# Fitting a nanobody to the last helix of a Brevundimonas regulator

The surface this nanobody covers is a greasy strip with charged edges. It lies mostly on the last helix and the short tail of a helix-turn-helix transcriptional regulator from Brevundimonas, a member of a family that typically binds DNA. The strip offers aliphatic side chains and a phenylalanine, flanked by acidic and basic groups.

Everything said here about structure and binding comes from computer prediction, not from measurement at the bench.

Target sequence: MDVSALRQELGLSLGEFAAKVGLTSRGHMSEIERGLTQPSVRVAIEIEKLSAGRLPAASLNDDVALIEKFRGLQ

Starting nanobody: QVQLQESGGGLVQAGGSLRLSCAKSGRGFGAILAGWFRQAPGKEREFVAAIIISNGNTNYADSVKGRFTILRDKGMNTAYLQMNSLEPEDTAVYYCAALFTDPESGEPSLFWGQGTQVTVSS

Numbering runs sequentially along each chain. On the target, L66, I67 and F70 form the greasy center, D63 and R71 supply charge, V41 sits to one side, and L73 and Q74 belong to the tail. In the starting design, L33 in CDR1 and I52 in CDR2 cover the center, N55 and N57 in CDR2 hydrogen-bond to D63, and CDR3 reaches F70 and L73. Framework residues F37, R45, F47 and W112 complete the contact. Each step below tries substitutions on the best design so far, the baseline.

## Step 1: N55→R/N57→T/A97→F

What happens when two CDR2 asparagines become arginine and threonine while a CDR3 alanine becomes phenylalanine?

Result: predicted binding is weaker, and the baseline stays. In the baseline, N55 and N57 both hydrogen-bond to target D63, N57 also touches V41, and A97 lies against F70. The variant has no reliably predicted placement, so its new contacts can't be read. The added bulk of R55 and F97 may be hard to accommodate, but the three changes can't be separated.

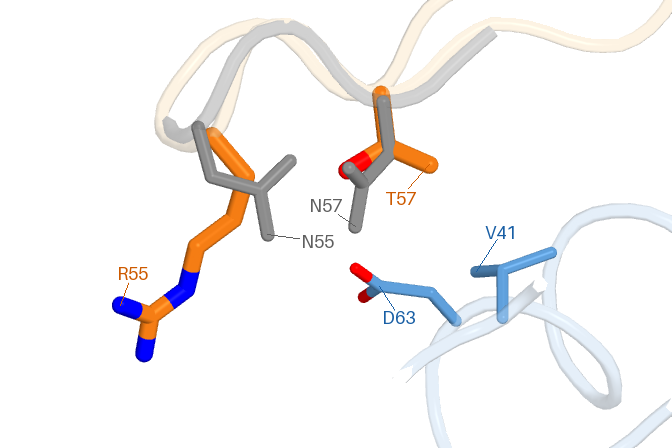
Close-up of N55→R and N57→T laid onto the earlier design's pose, with the old side chains gray, the new ones orange and target residues V41 and D63 blue. The close-ups each come from a single predicted structure, whose polar contacts are dashed; the text follows the consensus of the predictions, so the two can differ.

## Step 2: L33→W/G35→S

Can CDR1 carry a large aromatic at position 33, together with a serine at position 35?

Result: the pair scores below the baseline and is not kept. L33 rests on target L66, I67 and F70, while G35 only grazes F70. The model gives no trustworthy pose for the variant. Tryptophan is much larger than leucine, so crowding is a plausible reason, though S35 may contribute.

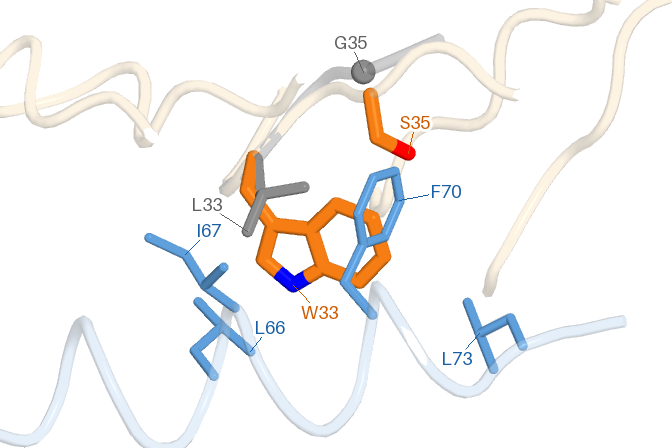
Close-up of L33→W and G35→S laid onto the earlier design's pose, with target residues L66, I67, F70 and L73.

## Step 3: N55→Y

How does tyrosine do in place of the CDR2 asparagine, with nothing else altered?

Result: the substitution is predicted to be damaging, and the baseline is unchanged. N55 hydrogen-bonds to target D63. Tyrosine can also form hydrogen bonds, so lost polarity alone is a poor explanation; its size is the likelier problem. The variant's own contacts remain uncertain.

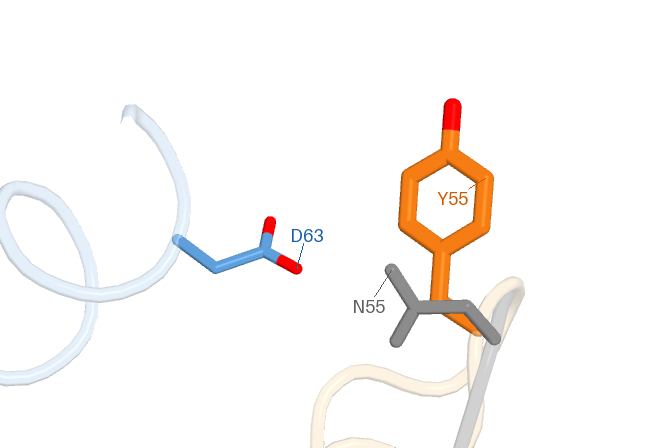
Close-up of N55→Y laid onto the earlier design's pose, with target residue D63.

## Step 4: I52→K/N55→I

What if CDR2 swaps characters, with a charge at position 52 and a greasy side chain at position 55?

Result: the variant is less likely to bind, by the model, and is set aside. I52 covers D63, L66 and I67 on the target, and N55 hydrogen-bonds to D63. Lysine brings charge to a largely greasy contact, and isoleucine can't replace the side-chain hydrogen bond. Either could account for the loss, and no dependable pose settles it.

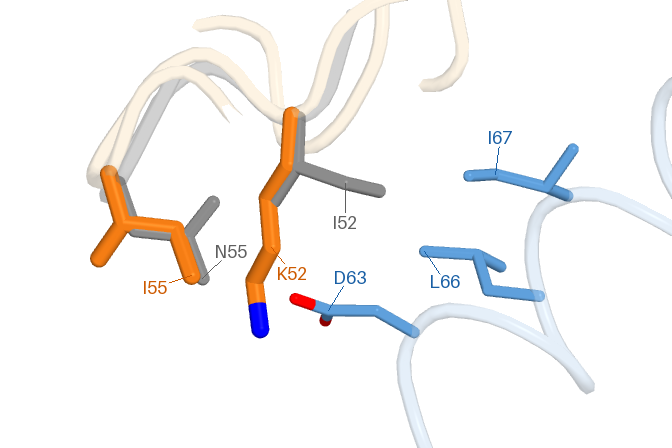
Close-up of I52→K and N55→I laid onto the earlier design's pose, with target residues D63, L66 and I67.

## Step 5: L33→M/I52→V

Do two conservative aliphatic-type changes, one in CDR1 and one in CDR2, suit the greasy center?

Result: a predicted loss, so the baseline holds. L33 and I52 both lie against target L66 and I67, with L33 also on F70 and I52 also on D63. All four side chains involved are nonpolar, so broad chemistry doesn't explain the drop. Nor do the contacts, since the variant's pose is unreliable, and the pair leaves the responsible change open.

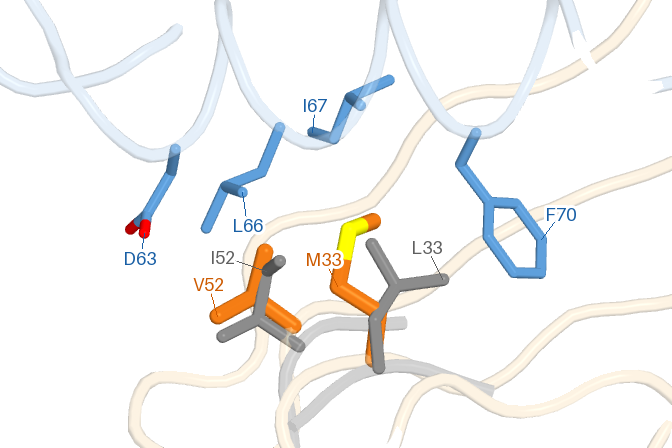
Close-up of L33→M and I52→V, with target residues D63, L66, I67 and F70.

## Step 6: A31→I/F100→L

Do changes away from the direct contact matter, one in CDR1 and one in CDR3?

Result: this pair scores below the baseline and is dropped. Neither A31 nor F100 has a steady contact with the target, and the variant can't be placed with confidence. The contacts therefore give no explanation.

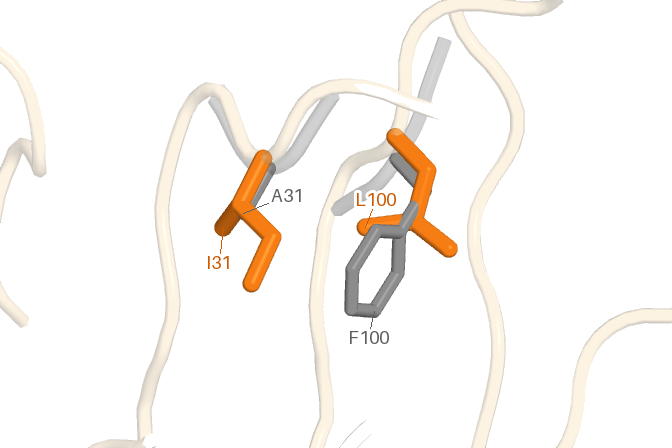
Close-up of A31→I and F100→L, with no target residue close enough to be drawn.

## Step 7: L33→P/I52→F/N57→P

What do two prolines and a phenylalanine do across CDR1 and CDR2?

Result: predicted binding is weaker, and none of the three is carried forward. L33 and I52 cover target L66 and I67, while N57 touches V41 and hydrogen-bonds to D63. Proline restricts the backbone and can't replace asparagine's side-chain hydrogen bond, which may be part of the cost. With no firm pose, the share due to each change is unknown.

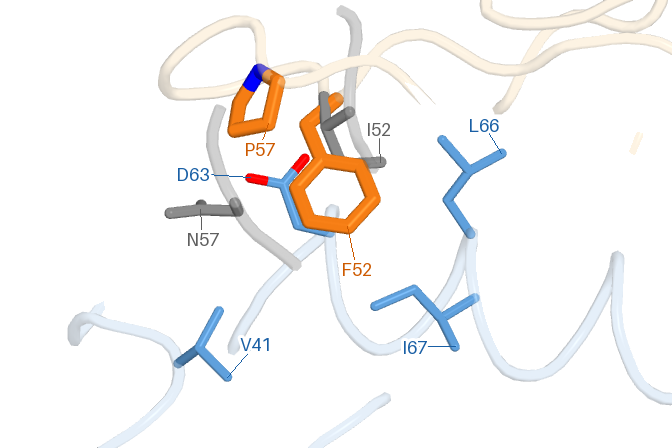
Close-up of I52→F and N57→P, with target residues V41, D63, L66 and I67.

## Step 8: I52→Y

Is a tyrosine at position 52 a good partner for the target's greasy helix face?

Result: taken alone, this substitution is predicted to be damaging, and the baseline keeps I52. That isoleucine rests on target D63, L66 and I67. Tyrosine is larger and carries a polar hydroxyl, so it probably suits this site less well than a compact aliphatic. Its actual contacts can't be assigned.

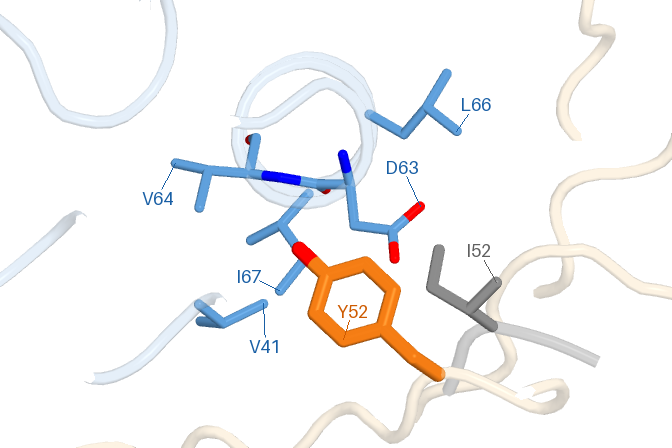
Close-up of I52→Y, with target residues V41, D63, V64, L66 and I67.

## Step 9: L33→I

Does it matter which aliphatic side chain sits at position 33 when leucine gives way to its isomer?

Result: the substitution is predicted to be advantageous, and I33 enters the baseline. Both side chains touch target L66, I67 and F70. Elsewhere, binder F37 loses its contact with R71. Isoleucine keeps the size and greasiness of leucine but branches closer to the backbone, which may suit the site; the contact list itself doesn't explain the gain.

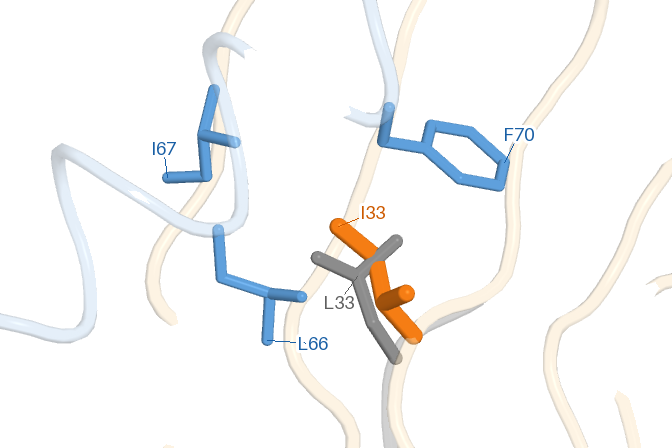
Close-up of L33→I, with target residues L66, I67 and F70.

## Step 10: N55→F

What does a purely greasy aromatic do at position 55?

Result: predicted binding is much weaker, and the baseline keeps N55. The asparagine hydrogen-bonds to target D63. Phenylalanine is bulky and has no side-chain group to make that bond, a likely reason for the large drop, though the new pose is too uncertain to confirm it.

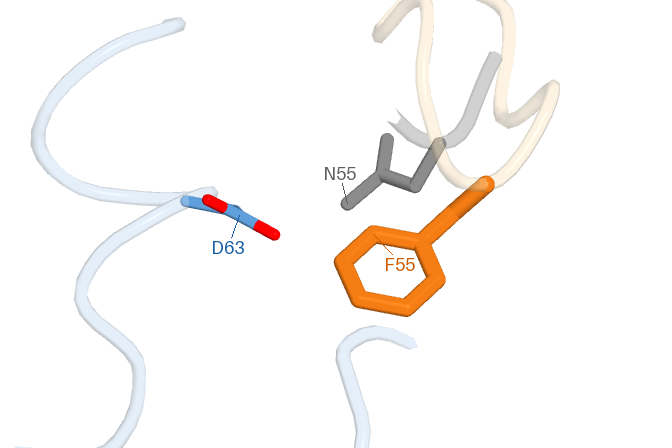
Close-up of N55→F, with target residue D63.

## Step 11: N55→S/L99→E

Can a small polar residue serve at position 55 while CDR3 gains an acid at position 99?

Result: the pair scores above the baseline, and both substitutions are carried forward. S55 keeps the hydrogen bond to target D63. L99 only brushes L66, and E99 has no steady contact. Elsewhere, binder I32 gains contact with L66 and N57 with V41. Retained polarity at position 55 fits the gain, but the benefit can't be divided between the two changes.

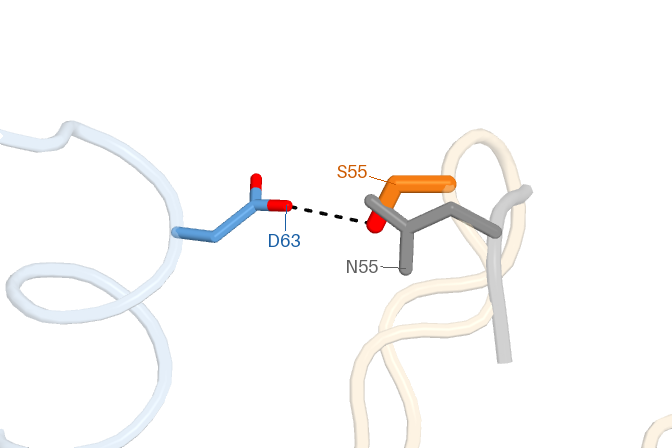
Close-up of N55→S, with target residue D63.

## Step 12: A31→I/P103→S/S105→T

Do three changes in outlying parts of CDR1 and CDR3 shift the prediction?

Result: the model sees almost no difference, so the baseline stays as it is. None of the three positions steadily contacts the target before or after. Binder E99 does gain a salt bridge with target K69, as opposite charges allow, yet this brings no clear predicted benefit.

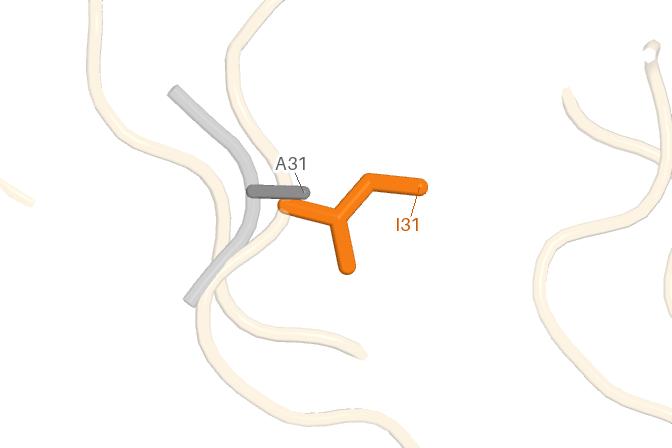
Close-up of A31→I, with no target residue close enough to be drawn.

## Step 13: A34→V

Is there any use for a slightly larger aliphatic at position 34 in CDR1?

Result: the substitution is predicted to be tolerated but not helpful, and A34 remains in the baseline. Both alanine and valine just graze target F70. With so little contact altered, a level outcome is unsurprising.

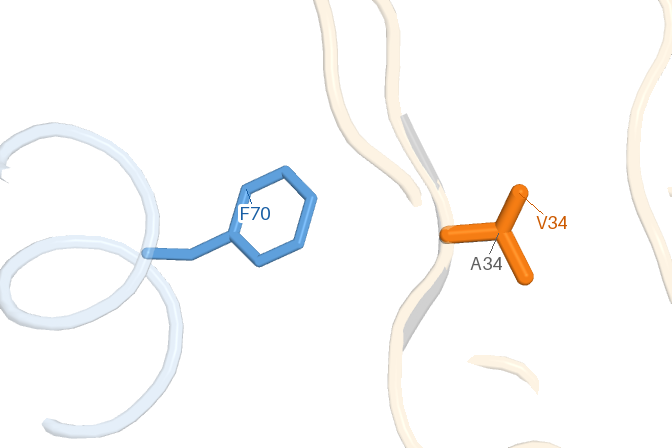
Close-up of A34→V, with target residue F70.

## Step 14: I33→L/I52→K/L110→M

What if position 33 returns to leucine while lysine enters CDR2 and methionine enters CDR3?

Result: a large predicted loss, and the baseline is retained. K52 forms a salt bridge with target D63 but gives up I67. L33 also loses I67 while gaining L66, and binder I32 drops its contact with L66. M110 keeps L73 and adds F70. The new charge pair may not repay the weakened greasy contact, but the three effects remain tangled.

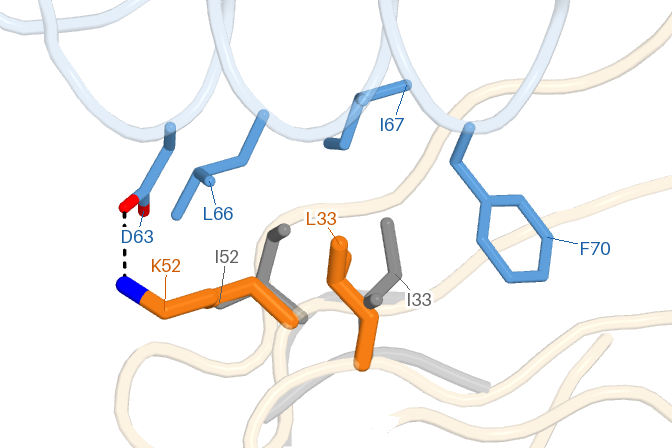
Close-up of I33→L and I52→K, with target residues D63, L66, I67 and F70.

## Step 15: I52→V/T101→K/L110→I

How do two aliphatic exchanges, in CDR2 and CDR3, combine with a lysine at position 101?

Result: the trio is more likely to bind, by the model, and becomes part of the baseline. V52 still covers target D63, L66 and I67, I110 still touches L73, and K101 has no steady contact. A backbone hydrogen bond from binder Y60 to R71 disappears. Preserved greasy contacts are compatible with the gain but don't explain it, and no single change can claim it.

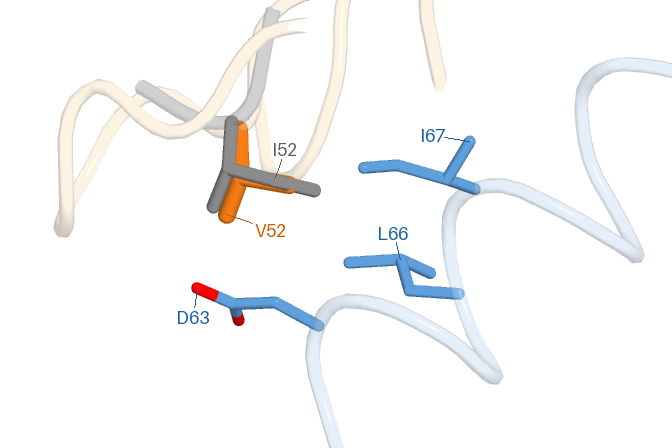
Close-up of I52→V, with target residues D63, L66 and I67.

## Step 16: D102→N

Does removing a negative charge from CDR3 at position 102 affect the prediction?

Result: the score is essentially level, and D102 stays in the baseline. Neither side chain steadily contacts the target. Binder R45 loses its hydrogen bond to the backbone of target Q74, but the prediction hardly responds.

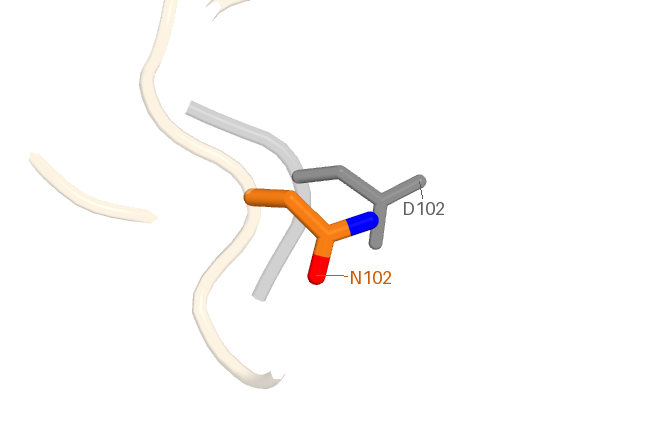
Close-up of D102→N, with no target residue close enough to be drawn.

## Step 17: I33→P/T58→I/I110→L

Can proline occupy position 33 when positions 58 and 110 also change?

Result: predicted binding is much weaker, and the baseline is kept. P33 holds on to target F70 but loses L66 and I67. Binder I32 also leaves L66, and W112 leaves L73. I58 still only skims I67, and L110 still touches L73. Proline's smaller, rigid side chain is a plausible cause, though the variant doesn't isolate it.

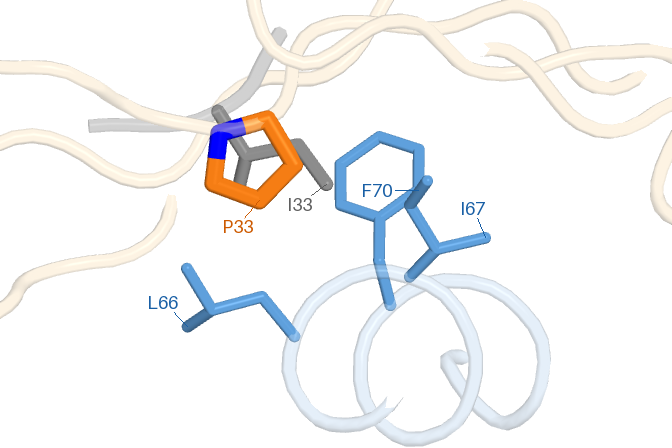
Close-up of I33→P, with target residues L66, I67 and F70.

## The final design

The best design overall is the baseline from step 15, carrying L33→I/I52→V/N55→S/L99→E/T101→K/L110→I. It scores far above the starting nanobody, with moderate confidence in its predicted interface.

Final nanobody: QVQLQESGGGLVQAGGSLRLSCAKSGRGFGAIIAGWFRQAPGKEREFVAAIVISSGNTNYADSVKGRFTILRDKGMNTAYLQMNSLEPEDTAVYYCAAEFKDPESGEPSIFWGQGTQVTVSS

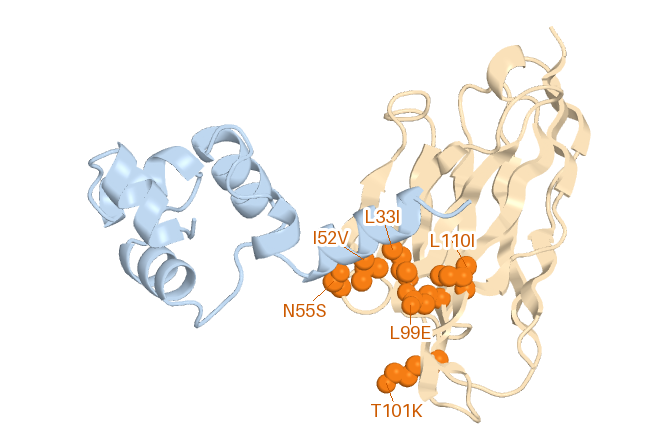
The whole final complex, with the target pale blue, the binder pale orange and the side chains that differ from the start shown as orange spheres.

## What this target wants from a binder

The predictions favor a compact, greasy core with a small polar edge. At binder position 33, isoleucine beats leucine in a direct test; tryptophan, methionine and proline appear only in losing combinations. At position 52, isoleucine and valine both serve against target L66 and I67. Tyrosine alone is unfavorable there, while lysine and phenylalanine fail in company.

Position 55, facing D63, favors small and polar: asparagine and serine both keep the hydrogen bond, whereas tyrosine and phenylalanine each do harm alone. N57 also bonds to D63 and is best kept, although its replacements were never tested alone. At position 110, leucine and isoleucine both reach L73, with isoleucine arriving in a favorable group.

A97 and framework residues F37, R45, F47 and W112 complete the modelled contact; A97 was changed only in a losing group, and the framework four were never changed. Position 34 tolerates valine, and position 102 tolerates asparagine. The main things to avoid are bulky aromatics at positions 52 and 55 and, more tentatively, proline at position 33 or lysine at position 52. A new salt bridge is no guarantee of a better prediction.